User: The target is a cytochrome C-type biogenesis protein from Citrobacter freundii: MQGQPLLLSPQVPGDKIVSQAVIRHMLQKAIDRKSFELMAQPIVSTMLVVQPIVSTTGLTRYHEILIRIKMVDGKLIFPDTILPVAREAGLLPALDITVIEQTFRFIQSRQKSDPNSHFSINLTPDSLNKIDFLDNVFTLFRKYSIAPKRIIFEVIESDIIDNANVTDVLRALRKAGSKIAIDDFGSGASSYSRLRTLDADILKN

The starting nanobody is: QVQLQESGGGLVQAGGSLRLSCAASGSVDGNAILTWYRQAPGKQREWVATMLDPDLHIYASSVEGRFTLSRDNAKNTVYLQMNSLKPEDTAVYYCNLVIGLKKYWGQGTQVTVSS

Computed backbone of the complex, before any changes:
Amino acid sequence: MQGQPLLLSPQVPGDKIVSQAVIRHMLQKAIDRKSFELMAQPIVSTMLVVQPIVSTTGLTRYHEILIRIKMVDGKLIFPDTILPVAREAGLLPALDITVIEQTFRFIQSRQKSDPNSHFSINLTPDSLNKIDFLDNVFTLFRKYSIAPKRIIFEVIESDIIDNANVTDVLRALRKAGSKIAIDDFGSGASSYSRLRTLDADILKN
Amino acid sequence: QVQLQESGGGLVQAGGSLRLSCAASGSVDGNAILTWYRQAPGKQREWVATMLDPDLHIYASSVEGRFTLSRDNAKNTVYLQMNSLKPEDTAVYYCNLVIGLKKYWGQGTQVTVSS
């Protein structure tokens, strides 16, 4: 069962081996094609491993969607390296939507064999601040006929506290039927009033 | 193929009400997603409200409790009832309609709330 240390792969002391320009190029190509499977050099793979940390004892099956770039030589590039490059290039909103769409395609392809699993998708504040983010996500739910209740959107607590627009977007996703998970909860000062209006479903440490 | 026409904007005093309409010139069934956006001068466009289903309406916190979506299927029209208007509601209001994979935008209607 993967997922929990979700990212256990060879240690890569050579993050600096893969240039930021190569990563940016591969991300742009994947976004343009709406598919990470077409990135011949790196491969962005989804790891679907959930260990129930939130004490939902044996009743819920969750899968966490994690981005990876797989290089031709088999090396994996992890979010800690990928996300800063995508942020500097202004690609995070498009990346998040691409991950969501690819996840929805995956769910749709398995609807008959696995109609009830839940999937967790990490969102960045860059996406949550984009004007058309909600519209795009709602469109994808319709395009692939995905029940929103199957999707958990994860955000980091610090991304919420200082951003009322982020709170509105997350609340809209919850009212549409999805669940909201807050990661790194308790790592900083929390505004109870902001968290109450959000009505988060899952708190993670 | 589908054209959207917003109407109902205008000048109103703070505390007043307006009803915006978004009329579609085509078939708009219950699978359509309609979203209202607004853009104040010099600011980025912001999300206001979404009619995700005929019975599921979602609002930004800045307007919740004051704005209400409704729909007249016979007229292919969605309405945004705006009550208790404030000067910060002053903006051009746009409707956006998603049918299948296509998105359609109206040209916008001006709402001005005087203090």

How does it sit, numbering each chain sequentially?

Model: It lies against a mostly helical surface. Its Ile33, Thr50 and Leu52 gather around target Phe138, while Trp47 and Ile58 meet target Ala172. Its Asp53, Glu64 and Lys103 form salt bridges. All structures and binding changes here are computed, not measured.

User: Binder His57 has no steady target contact. Is the His57 to Leu candidate a stronger binder?

Model: No, it's predicted to bind about as well, so the parent sequence stays. Leu57 hydrogen-bonds to target Lys175 through backbone, apparently adding little.

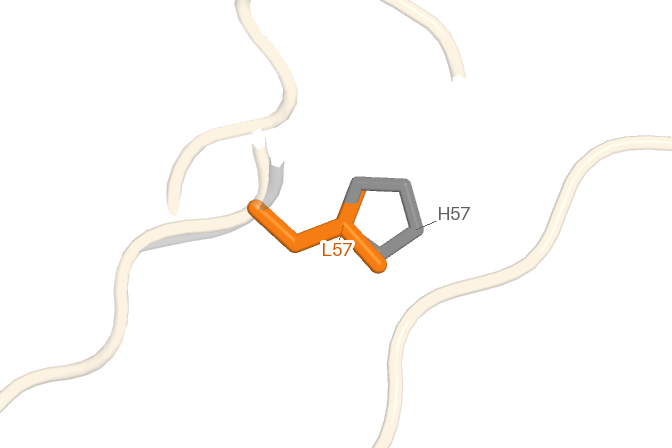
His57 to Leu, with no target residue near enough to draw; close-ups show old side chains gray, new ones orange and target residues blue. The close-ups each come from a single predicted structure, whose polar contacts are dashed; a bond that most other predictions lack is treated as absent in the text.

User: Next come Asn31 to Thr, Ile33 to Thr and Leu52 to Phe. Asn31 grazes target Arg142; the others contact it and Phe138. Stronger or weaker?

Model: Much weaker, by prediction, with no reliable pose. Disturbed packing around target Phe138 may be responsible.

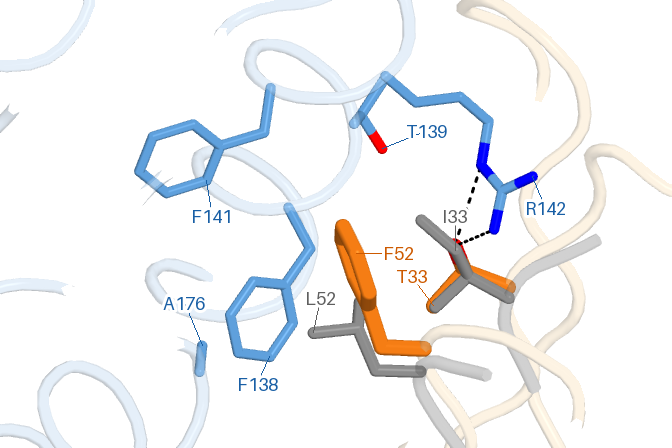
Leu52 to Phe and Ile33 to Thr, near target Phe138 and Arg142.

User: Do Ile33 to Leu, Leu52 to Trp and Tyr59 to Arg tighten or loosen the modelled complex? The first two flank target Phe138; Tyr59 brushes target Arg171.

Model: They loosen it greatly, leaving placement uncertain. Tryptophan may be too bulky, though no change is isolated.

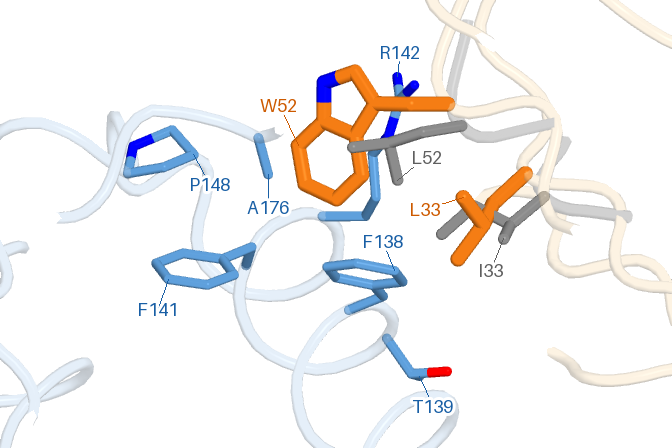
Leu52 to Trp and Ile33 to Leu, near target Phe138 and Arg142.

User: Tighter or looser after Asn31 to Trp and Leu52 to Glu? Both touch target Arg142, and Leu52 also meets Phe138 and Ala176.

Model: Far looser in the model, without a dependable pose. Glutamate plausibly suits those nonpolar neighbours poorly.

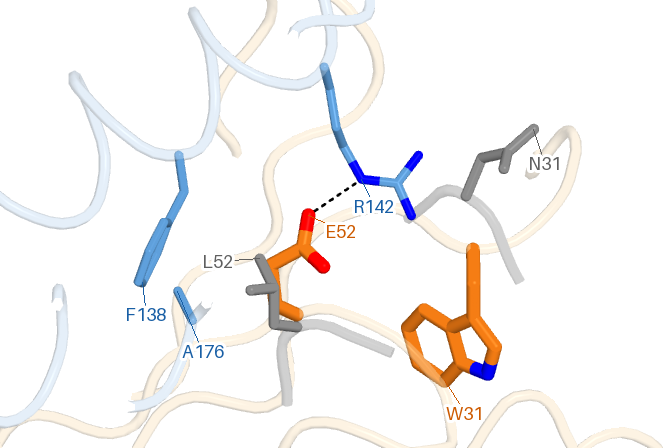
Leu52 to Glu and Asn31 to Trp, near target Phe138, Arg142 and Ala176.

User: Do Ile33 to Tyr, Ile58 to Asp and Leu101 to Glu make a stronger binder? The originals rest on target Phe138, Ala172 and Lys143, respectively.

Model: No, a much weaker one is predicted, with no convincing placement. Replacing hydrophobic contacts with charges may contribute.

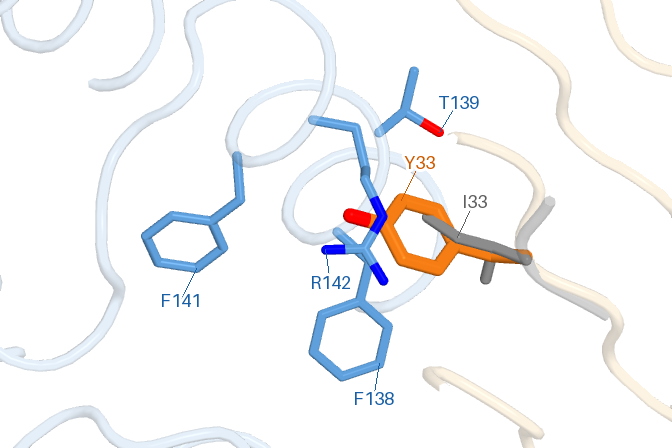
Ile33 to Tyr, overlaid on the parent's pose near target Phe138 and Arg142.

User: Ile58 contacts target Ala172, Lys175 and Ala176. Is binding stronger or weaker with Ile58 to Val?

Model: Neither; predictions are about equal, and the parent sequence stands. Valine loses Ala176 but keeps the others, which seems sufficient.

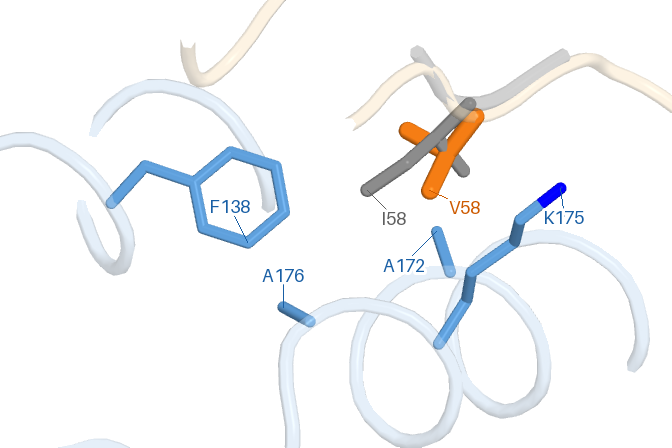
Ile58 to Val, near target Ala172, Lys175 and Ala176.

User: Thr35 skims target Asp135, and Leu56 skims target Lys175 and Ala176. Do Thr35 to Lys and Leu56 to Tyr tighten or loosen the computed complex?

Model: They loosen it sharply, and no trustworthy pose emerges. Such faint original contacts don't explain why.

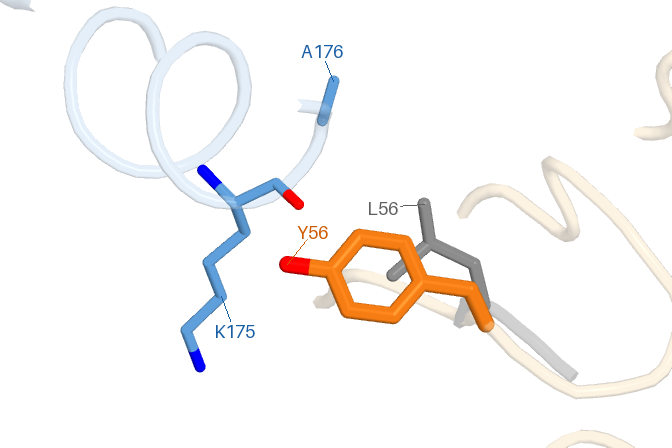
Leu56 to Tyr, overlaid on the parent's pose near target Lys175 and Ala176.

User: Tighter or looser after Leu52 to Phe, Ile58 to Gly and Tyr59 to Trp? The first two share target Ala176; Tyr59 brushes target Arg171.

Model: Much looser, the model suggests, with placement unresolved. Crowding at 52 or lost packing at 58 could contribute.

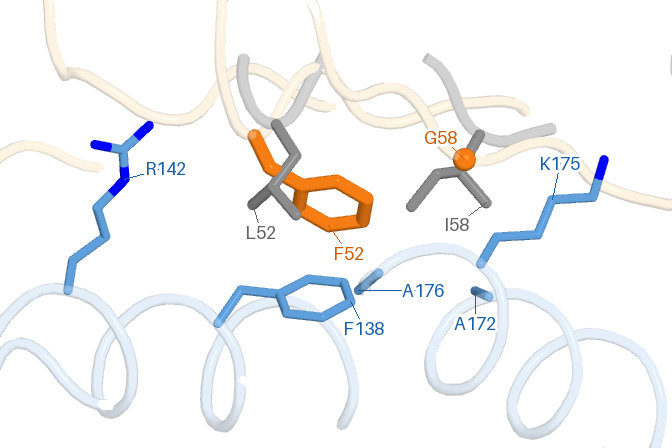
Leu52 to Phe and Ile58 to Gly, near target Phe138, Ala172 and Ala176.

User: Gly100 just reaches target Thr139. Is the Gly100 to Asp candidate a stronger binder?

Model: Yes, it's predicted to be stronger and becomes the parent sequence. Asp100 makes no steady target contact here, so contacts don't explain the gain.

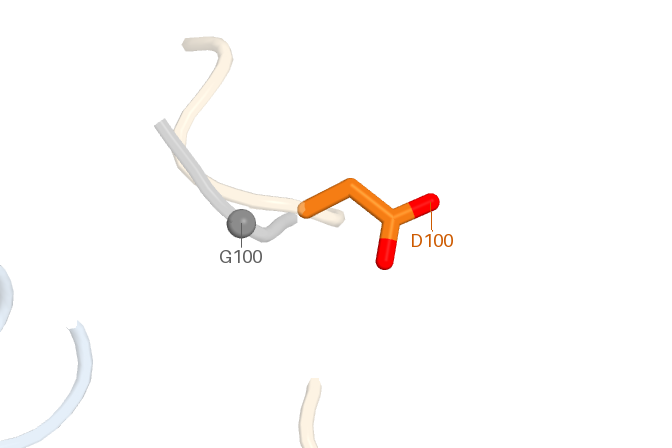
Gly100 to Asp, with no target residue near enough to draw.

User: Consider Ile33 to Pro, Val98 to Tyr and Lys103 to Arg. Ile33 meets target Phe138, Val98 grazes target Thr139, and Lys103 pairs with target Asp135. Stronger or weaker?

Model: Far weaker in prediction, lacking a credible pose. Proline might distort CDR1, but the other changes could also matter.

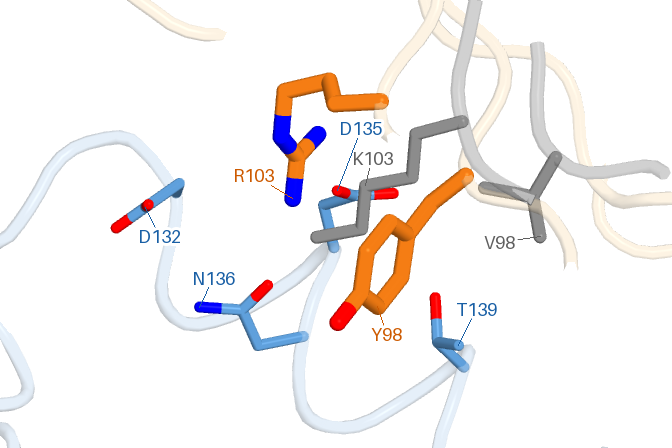
Lys103 to Arg and Val98 to Tyr, overlaid on the parent's pose near target Asp135 and Thr139.

User: Asp53 forms a salt bridge with target Arg142, and Ile58 lies against target Ala172, Lys175 and Ala176. Do Asp53 to Asn and Ile58 to Leu tighten or loosen the modelled complex?

Model: They tighten it, and both join the parent sequence. The bridge disappears, while Leu58 contacts target Phe138 and Lys175. Reaching that aromatic ring may help, though credit can't be separated.

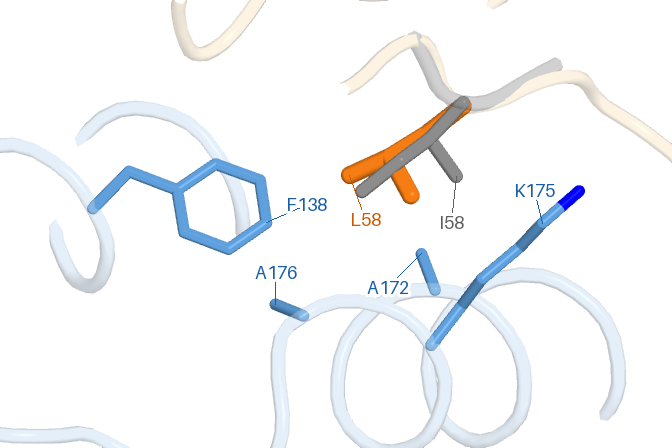
Ile58 to Leu, near target Phe138, Ala172 and Lys175.

User: Tighter or looser after Asn31 to Asp and Ala32 to Asn? Asn31 now has a backbone hydrogen bond with target Arg142, which Ala32 brushes.

Model: Neither, really, in the model, so neither is kept. Both only graze Arg142; the aspartate forms no salt bridge.

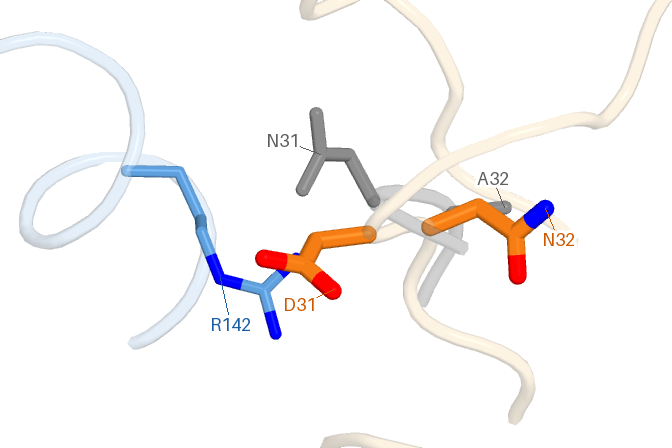
Asn31 to Asp and Ala32 to Asn, beside target Arg142.

User: Do Asn31 to Tyr, Asn53 to Lys and Val98 to Asn make a stronger binder? Asn31 hydrogen-bonds to target Arg142, Asn53 lacks steady contact, and Val98 skims target Thr139.

Model: Yes, stronger by prediction, and all enter the parent sequence. Tyr31 lies against target Arg142 and Lys143, Asn98 hydrogen-bonds to target Asp135, Asn136 and Thr139, and Lys53 only brushes Arg142. Binder Thr35 loses a hydrogen bond and Leu101 leaves Lys143, but Ala32 and Ile33 gain contacts. Together, the changes probably fit this polar helix better.

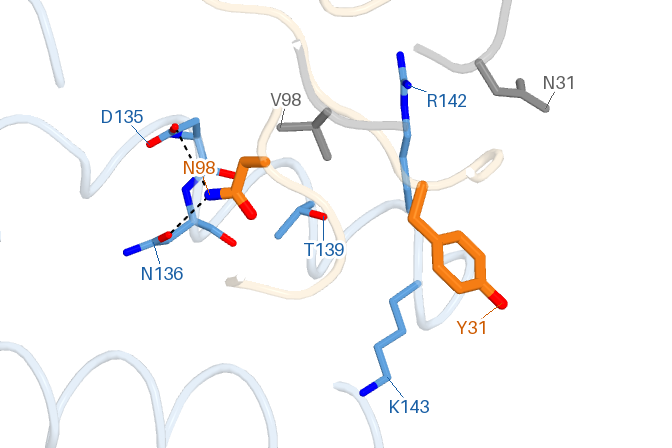
Val98 to Asn and Asn31 to Tyr, near target Asp135, Asn136, Thr139, Arg142 and Lys143.

User: Next are Thr35 to Asp, Leu58 to Gly and Leu101 to Tyr. Thr35 grazes target Asp135, Leu58 covers target Phe138, and Leu101 nestles against target Ile97 and Leu140. Stronger or weaker?

Model: Much weaker is the prediction, with no settled pose. Charge repulsion, lost packing or crowding could each be responsible.

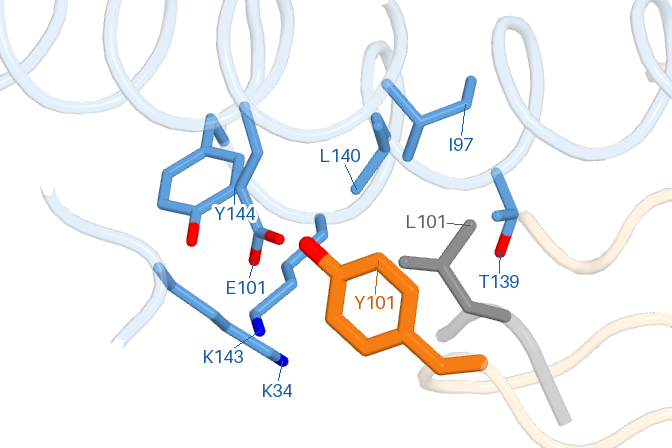
Leu101 to Tyr, overlaid on the parent's pose near target Ile97, Leu140 and Lys143.

User: Lys53 brushes target Arg142, and Asn96 brushes target Asp135. Do Lys53 to Ser and Asn96 to Lys tighten or loosen the computed complex?

Model: Neither; it's about unchanged, so the parent sequence remains. Ser53 still grazes Arg142, and Lys96 forms a salt bridge with Asp135, perhaps offset by the cost of shedding water.

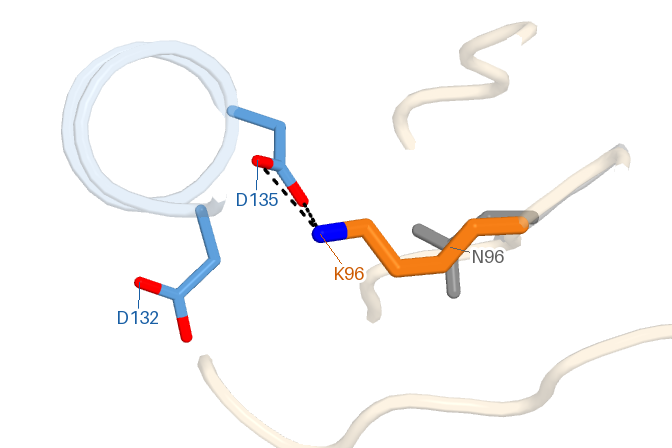
Asn96 to Lys, near target Asp132 and Asp135.

User: Which design comes out best?

Model: The one carrying Tyr31, Lys53, Leu58, Asn98 and Asp100: QVQLQESGGGLVQAGGSLRLSCAASGSVDGYAILTWYRQAPGKQREWVATMLKPDLHLYASSVEGRFTLSRDNAKNTVYLQMNSLKPEDTAVYYCNLNIDLKKYWGQGTQVTVSS

It is predicted to bind far better than the start, with a confidently modelled interface. Its Asp100 now pairs with target Lys143, although target Glu101's like charge is close.

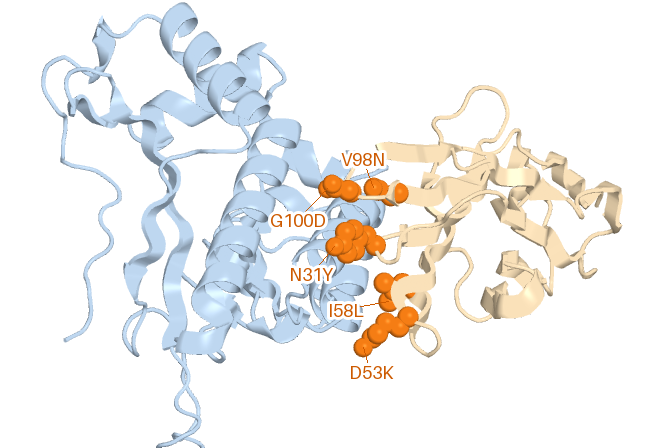
The final complex, target pale blue and binder pale orange, with changed side chains as orange spheres.

User: What does this target want from a binder?

Model: Predictions favor aliphatic side chains at binder positions 33, 52 and 58 around target Phe138, and Leu101 against target Ile97 and Leu140. Framework Tyr37 and Trp47 add aromatic packing. Along the polar helix, they favor Tyr31 with amide-bearing Asn98, plus acidic Asp100 and basic Lys103, which ends up pairing with target Asp132.

Position 53 seems tolerant, and an extra salt bridge needn't help. Avoid bulk or charge at 52, glycine or aspartate at 58, and replacing Ile33, though those warnings all rest on combined changes.